The target is a tetratricopeptide repeat protein from Actinomyces israelii.

Target sequence: MFNSSHTKMAGCHVNAGWALGVLGRFEEALTEYREALDIYRKLPNVDQDRGDCLLRVGSVLYRDGRFEGARESYCKALEVYRRLKGAEGRQVVCLVNIGTVQVMLDRYAEALASWGEALEVYRRVGDGQEDQGDCLEEGMRELRDAMRSHEEDAR

Starting binder sequence: MKEEYKELYKMAIAQLKEARKRGLKSPAKLKLILRMGYVILNILFPPDDEEQKEKIKNMREVVKNAKYPKDLYKQIDNLIDLFNEFFEKNEEE

In silico complex, binder last:
Amino acid sequence: MFNSSHTKMAGCHVNAGWALGVLGRFEEALTEYREALDIYRKLPNVDQDRGDCLLRVGSVLYRDGRFEGARESYCKALEVYRRLKGAEGRQVVCLVNIGTVQVMLDRYAEALASWGEALEVYRRVGDGQEDQGDCLEEGMRELRDAMRSHEEDAR
Amino acid sequence: MKEEYKELYKMAIAQLKEARKRGLKSPAKLKLILRMGYVILNILFPPDDEEQKEKIKNMREVVKNAKYPKDLYKQIDNLIDLFNEFFEKNEEE
């Protein structure tokens, strides 16, 4: 059926995008990923594939130094994953990426909010040991302290 | 390791390398990137003994107390090495 053929064609574009990204050919990589996204838009039941592709676009834009574009693509991926059952790990990946991009954009309060949400999502999966949760809370406290110190220095 | 965690590992390395490649001069920004890097390390490779926990805690203290970008670049390199060491050990298992 043409769904199987279209899925394979999108997969070829994703593979080409990845290879071009490895080579540092970022605009060509983005073109291939966008072709894959155009195909996925027309297909049912490919939301995870579409989210994964948006995540890769964000990563290419980040590596190319296009931080606002990277943030937008990560946010789109996050919206996709939020509608999917069992995609909490992917939500964490998106939120961590968004926060790091926001640090690069000097948006420190937003970065901390994104990273804080990533920790909340991580805790919800019920996979963390109590000890592991304490380590993550310590890390977030250190980030809040660092950001408060940064704001004081900027005055 | 789950596929999304491999993506987090790759992203963490790329973020550290990008900060170093761009020559970021803000110690505060470098410290934030490094501190999130250690949070990611804990998510991906939770320490399994007290010696490892203490080593990582000491490395975080060096970052906290650093004043100059060149010292923080050294800490970026150290964290990248630690990510790669733990990833290789995890893949062997």

Every structure and binding outcome here comes from computation, not measurement.

Problem 1. In the starting design, do L to R at position 8 (helix 1) and R to H at position 35 (helix 2) reduce predicted affinity?

Solution. No, they leave it about the same, and the starting design remains the baseline. Binder L8 packs on target V93, whereas R8 sits near the like-charged target R90. Binder H35 keeps the contact with target E142 but trades L143 for G139. The pose shifts, perhaps accommodating the added charge.

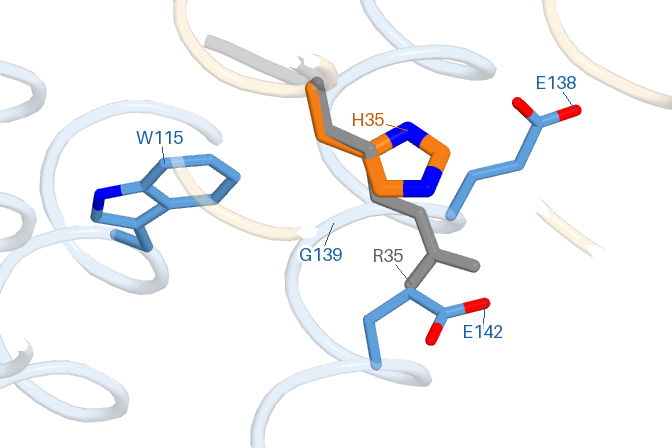
R to H at position 35 near target E142, with the old binder laid onto the new pose (old side chain gray, new orange, target blue). Each close-up shows one of several predicted models, with close polar atoms joined by dashes; a bond that most other predictions lack is treated as absent in the text.

Problem 2. Is a variant with M to F at position 11, A to K at 28 and V to K at 39 predicted to bind more strongly?

Solution. No, it appears to bind far more weakly, and the baseline stays. No reliable complex emerges. In the baseline, binder M11 lies against target N97, A28 against target H150, and V39 grazes target L136 and G139. A lysine may suit that last, nonpolar spot poorly, but this trial cannot separate the substitutions.

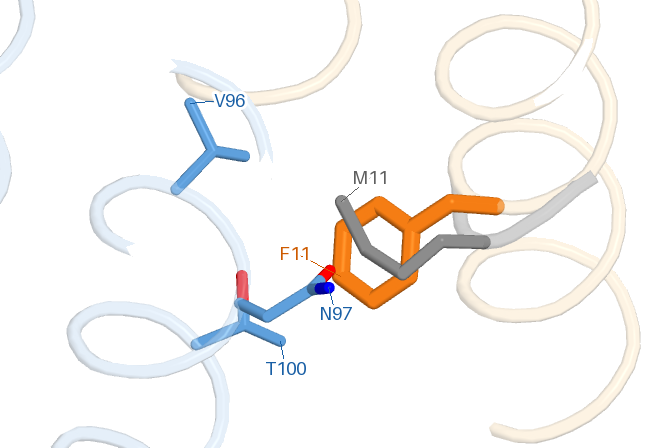
M to F at position 11, with target V96, N97 and T100.

Problem 3. Indicate whether E to L at position 18, K to H at 29 and R to E at 35 raise, lower or preserve predicted binding.

Solution. They lower it sharply and are discarded. The variant cannot be placed with confidence. Plausibly, histidine forfeits binder K29's salt bridge to target D106, while glutamate at 35 meets the acidic target E142. The effect of leucine at 18, where the baseline touches target Y62, is unknown.

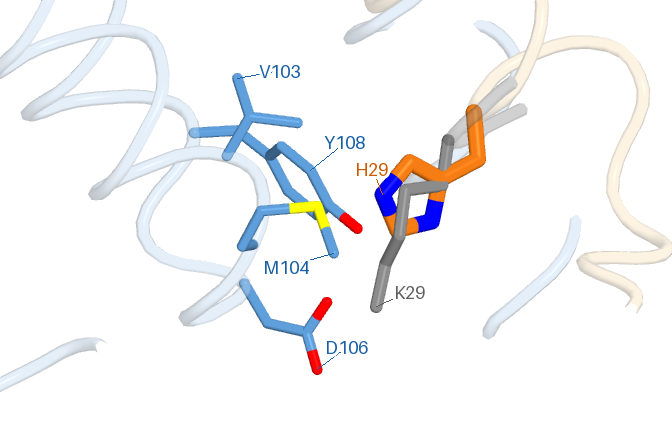
K to H at position 29, with target V103, M104, D106 and Y108.

Problem 4. Are Q to E at position 15, R to K at 22 and K to L at 57 bad news for predicted binding?

Solution. Yes, very bad news, so the baseline holds. The modelled pose is uncertain. Binder Q15 hydrogen-bonds to target N97 and T100, and glutamate would put a charge there while removing a hydrogen-bond donor. Lysine may also replace binder R22 poorly against target F67. Binder position 57, in helix 3, has no stable target contact to lose.

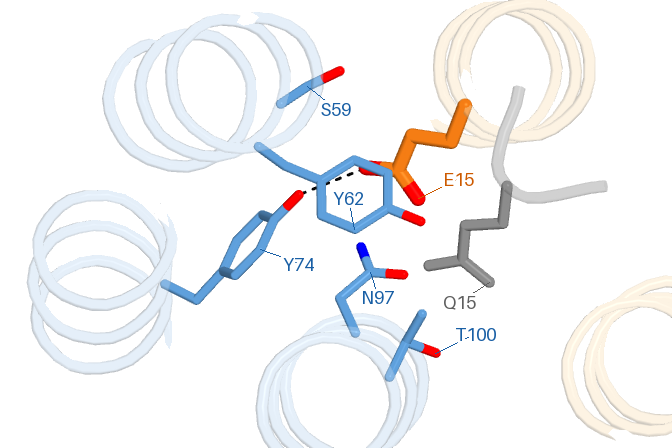
Q to E at position 15, with target Y62, N97 and T100.

Problem 5. Does L to D at position 8 reduce predicted affinity?

Solution. No, it leaves it roughly as is, and the baseline keeps leucine. Binder D8 exchanges packing on target V93 for a salt bridge with target R90. As the pose shifts, binder Q15 loses target T100 and hydrogen-bonds to Y74. Gains and losses seem to cancel, and with arginine also accepted, position 8 looks tolerant.

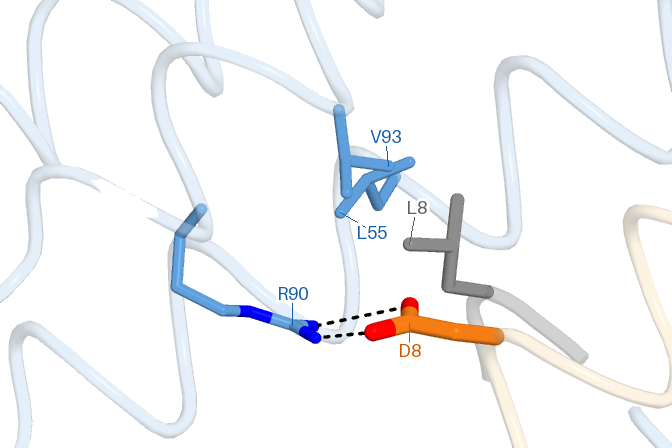
L to D at position 8 near target R90 and V93, with the old binder laid onto the new pose.

Problem 6. Is a variant with Q to E at position 15, R to E at 35 and K to R at 53 predicted to bind more strongly?

Solution. No, it appears to bind more weakly and is dropped. Binder E15 hydrogen-bonds to target Y74 instead of N97 and T100. Binder E35 faces a like charge in target E142, and R53 loses lysine's salt bridge to target D131. A new bridge from binder K64 to target E142 apparently does not compensate.

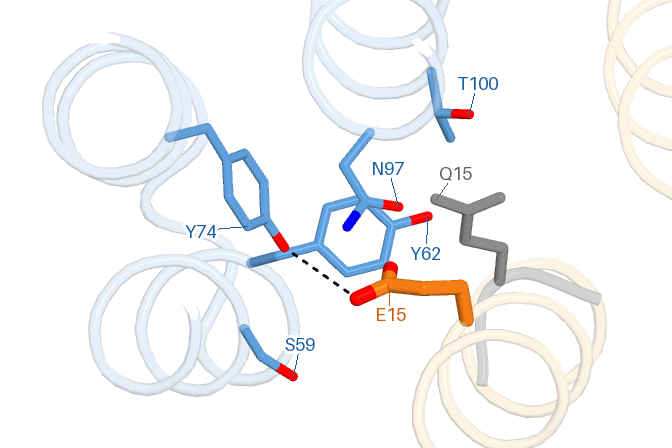
Q to E at position 15, with target Y62, Y74, N97 and T100.

Problem 7. Indicate whether E to D at position 4, Q to F at 15 and P to S at loop position 46 raise, lower or preserve predicted binding.

Solution. They lower it, leaving the baseline unchanged. The shorter binder D4 touches target R90 without the former salt bridge. Binder F15 gives up hydrogen bonds but packs on target Y62, T100 and M104, while S46 hydrogen-bonds to target Q132. The pose moves, separating binder L24 and A28 from the target. No single substitution can be blamed.

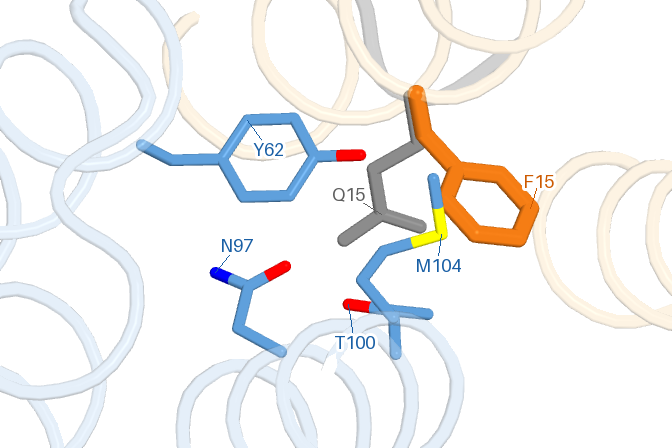
Q to F at position 15, with target Y62, N97, T100 and M104.

Problem 8. Are E to G at position 4, K to Y at 53 and R to D at 60 bad news for predicted binding?

Solution. Yes, the predicted loss is large, and the baseline stays. Binder G4 and Y53 abandon salt bridges to target R90 and D131, respectively. Binder R60 pairs with target E138 and E142, whereas D60 brings a like charge near E142. Binder E7 also loses target R56. The broken charge pairing is a likely cause.

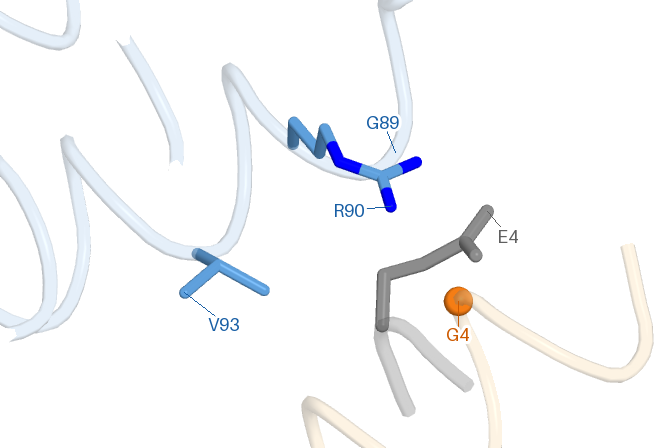
E to G at position 4, with target G89, R90 and V93.

Problem 9. Do A to R at position 14, L to M at loop position 24 and K to R at 29 reduce predicted affinity?

Solution. Yes, they reduce it and are not kept. Binder R14 packs on target Y62 and R63, M24 still touches target M104, and R29 retains the bridge to target D106 while trading its packing for a hydrogen bond to Y108. The cost may lie elsewhere, as binder E7, Q15 and P46 lose contact with target R56, Y62 and Q132, respectively.

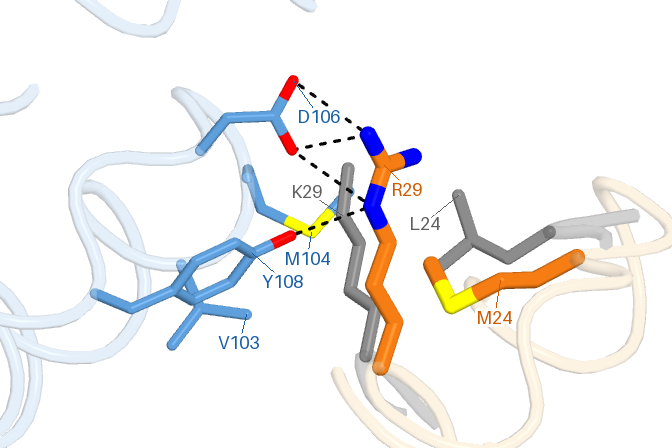
K to R at position 29 and L to M at 24, with target V103, M104, D106 and Y108.

Problem 10. Is the variant with E to D at position 18 predicted to bind more strongly?

Solution. Yes, it appears to bind far more strongly and becomes the baseline. Binder D18 keeps the packing on target Y62 and adds a hydrogen bond to it. Binder R22 bonds to that tyrosine's backbone, and binder Y5 and L8 reach target Y122 and V92. The shorter side chain may let helix 1 settle better, although binder E4 and E7 lose their salt bridges.

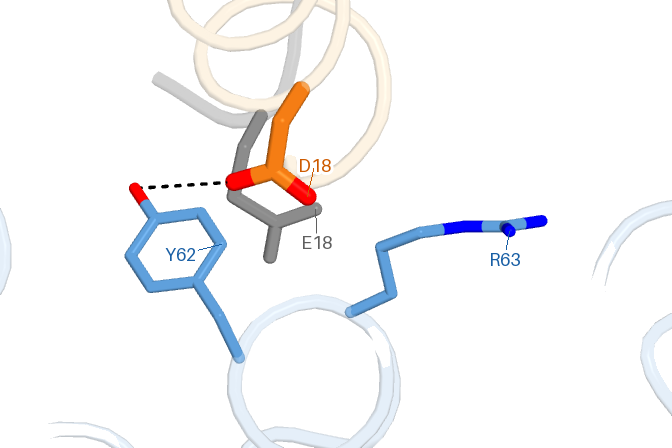
E to D at position 18, with target Y62 and R63.

Problem 11. Indicate whether M to F at position 11 and Q to F at 15 raise, lower or preserve predicted binding.

Solution. They raise it, and both join the baseline. Binder M11 touches target V96 and N97, whereas F11 spans Y62, Y74, N97 and T100. Binder F15 replaces hydrogen bonds with packing on target T100 and M104. The pose shifts, restoring binder E4's bridge to target R90 and breaking D18's hydrogen bond. The rings probably cover this partly aromatic surface well. Each also appears in an earlier, weaker variant, so context matters.

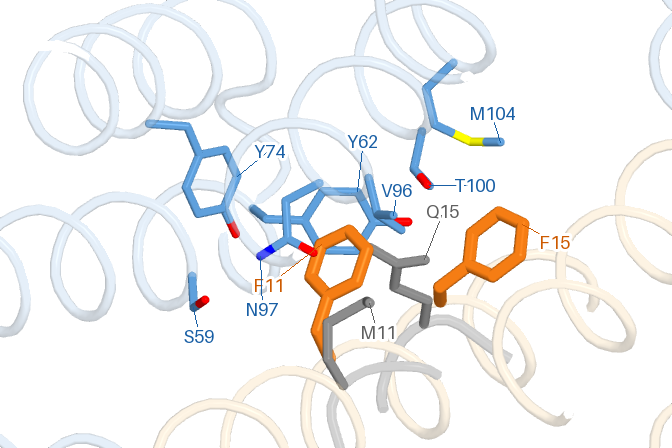
M to F at position 11 and Q to F at 15, with target Y62, Y74, N97, T100 and M104.

Problem 12. Are F to Y at position 11 and L to Y at 32 bad news for predicted binding?

Solution. Yes, decidedly, and neither is kept. Binder Y11 leaves target Y62, Y74 and T100 for L55 and V93, keeping N97, perhaps because its hydroxyl fits the old site poorly. Binder Y32 adds packing on target L112, W115 and A146 and a hydrogen bond to H150. Added contacts thus do not guarantee a better prediction.

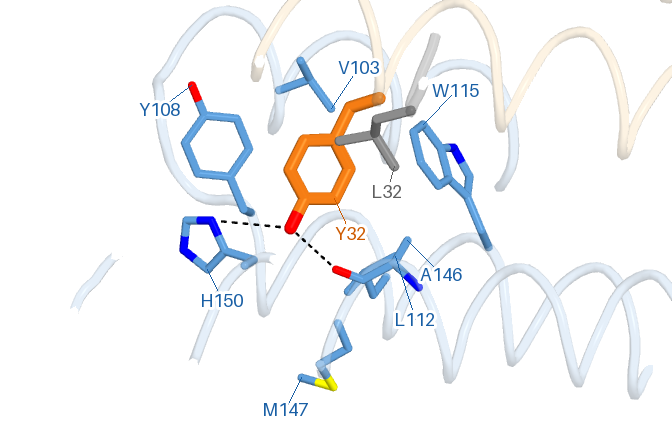
L to Y at position 32, with target V103, Y108, W115 and H150.

Problem 13. Does V to K at position 39 reduce predicted affinity?

Solution. Yes, it reduces it greatly, so valine stays. No dependable pose is found. In the baseline, binder V39 nestles against target W115, G139 and L143, where a long, charged side chain probably lacks both room and water. This substitution may also account for the result of trial 2.

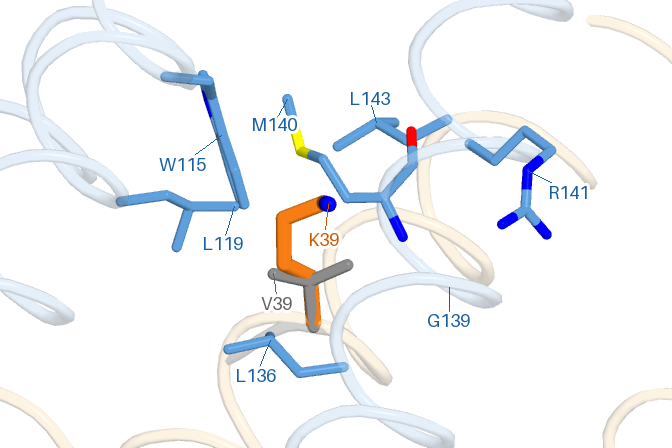
V to K at position 39 near target W115, G139 and L143, with the variant laid onto the earlier design's pose.

Problem 14. Is a variant with K to M at position 29, N to Q at 42 and P to V at 47 predicted to bind more strongly?

Solution. No, it appears to bind much more weakly and is set aside. Its placement is unresolved. Methionine cannot reproduce binder K29's salt bridge to target D106 or its hydrogen bond to Y108, a plausible cost. Yet binder N42 rests on target L136 and P47 skims target Q132, so those changes may contribute.

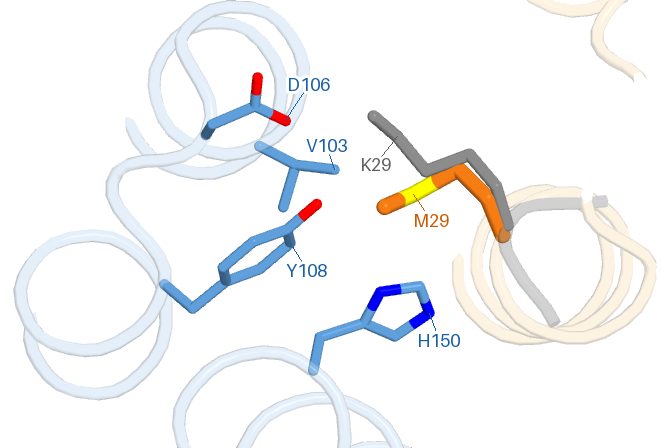
K to M at position 29 near target D106 and Y108, with the variant laid onto the earlier design's pose.

Problem 15. Indicate whether D to M at position 18, M to L at 36 and I to F at 43 raise, lower or preserve predicted binding.

Solution. They raise it, giving a new baseline. Binder D18 has only glancing contacts in the outgoing baseline, whereas M18 packs on target Y62, R63, F67 and M104. Binder L36 keeps target V103, W115 and L143, trading T100 and M147 for G139. Binder F43 extends from target Y122 to Q132, C135 and L136, with a backbone hydrogen bond to Q132. Fuller nonpolar packing probably helps, though the credit cannot be divided.

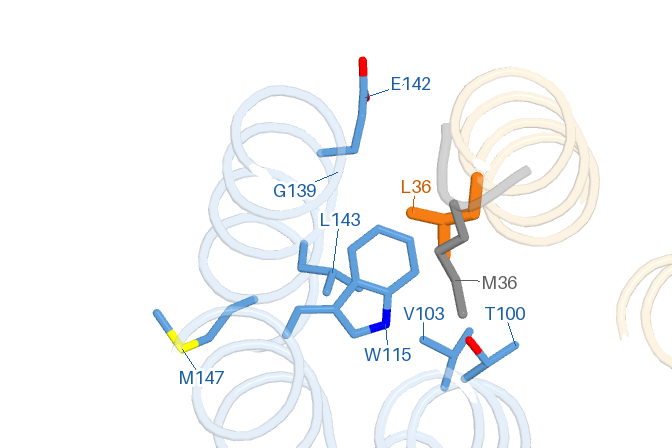
M to L at position 36, with target V103, W115, G139 and L143.

Problem 16. Are E to Q at position 4, E to R at 7 and F to L at 15 bad news for predicted binding?

Solution. Yes, they are, and the baseline stands. Binder Q4 loses the salt bridge to target R90, and R7 turns attraction to target R56 into a meeting of like charges. Binder L15 touches target T100 and M104 just as phenylalanine does, so charge is the likelier explanation.

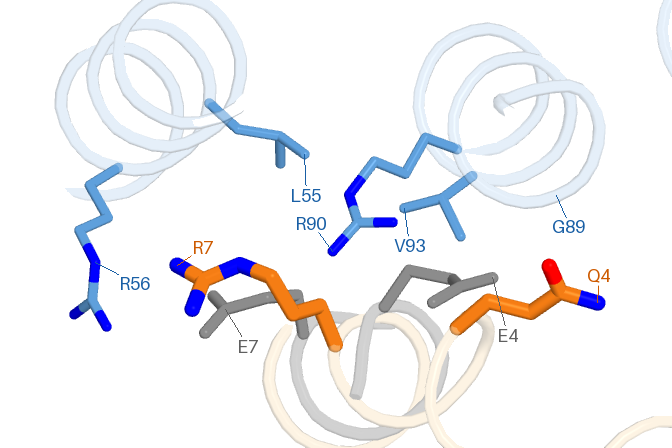
E to R at position 7 and E to Q at 4, with target R56 and R90.

Problem 17. Does R to K at position 60 reduce predicted affinity?

Solution. No, it leaves it about the same, and arginine stays. Either binder residue forms a salt bridge with target E138, suggesting that positive charge matters more here than shape.

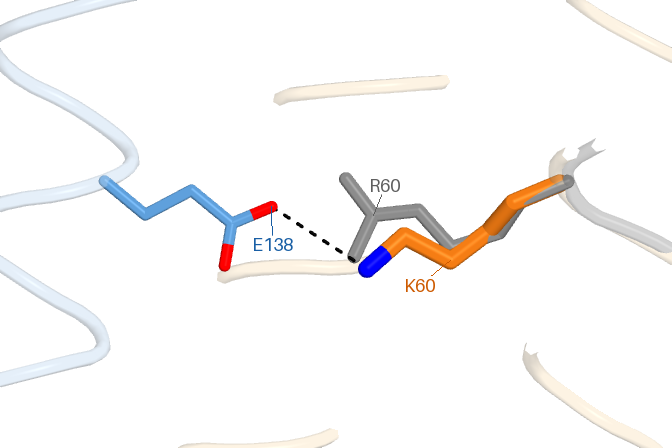
R to K at position 60, with target E138.

The best design comes from trial 15 and has a confidently modelled interface, with predicted binding far better than at the start. It carries F11, F15, M18, L36 and F43.

Final binder sequence: MKEEYKELYKFAIAFLKMARKRGLKSPAKLKLILRLGYVILNFLFPPDDEEQKEKIKNMREVVKNAKYPKDLYKQIDNLIDLFNEFFEKNEEE

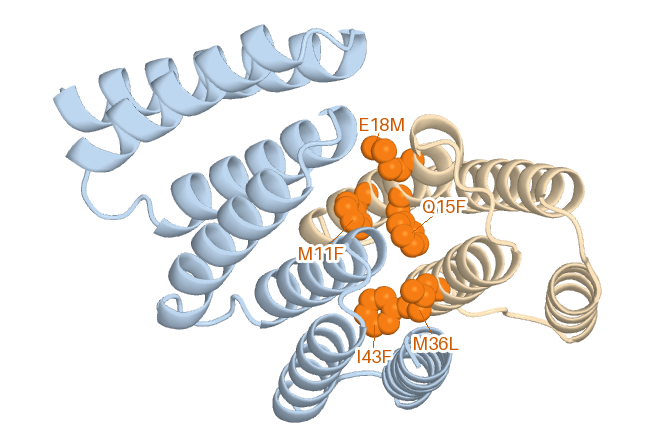
The whole final complex, with the target pale blue, the binder pale orange and side chains that differ from the start as orange spheres.

The predictions favor a nonpolar center on binder helices 1 and 2. In helix 1, that means phenylalanine at 11 and 15 and methionine at 18, covering target Y62, F67, Y74, T100 and M104. In helix 2, it means leucine at 32 and 36, a small nonpolar residue at 39 and phenylalanine at 43, along target V103, Y108, W115, G139 and Y122. Most of these preferences rest on combined substitutions.

Around that center, the predictions favor complementary charges: glutamate at binder 4 and 7 for target R90 and R56, lysine at binder 29 for target D106, and arginine or lysine at binder 60 for target E138. Binder position 8 appears flexible. The clearest thing to avoid is lysine at binder 39. Glutamate at 15 or 35, aspartate at 60, arginine at 7 and the tyrosine pair at 11 and 32 also warrant caution, as they occur only in variants predicted to bind more weakly.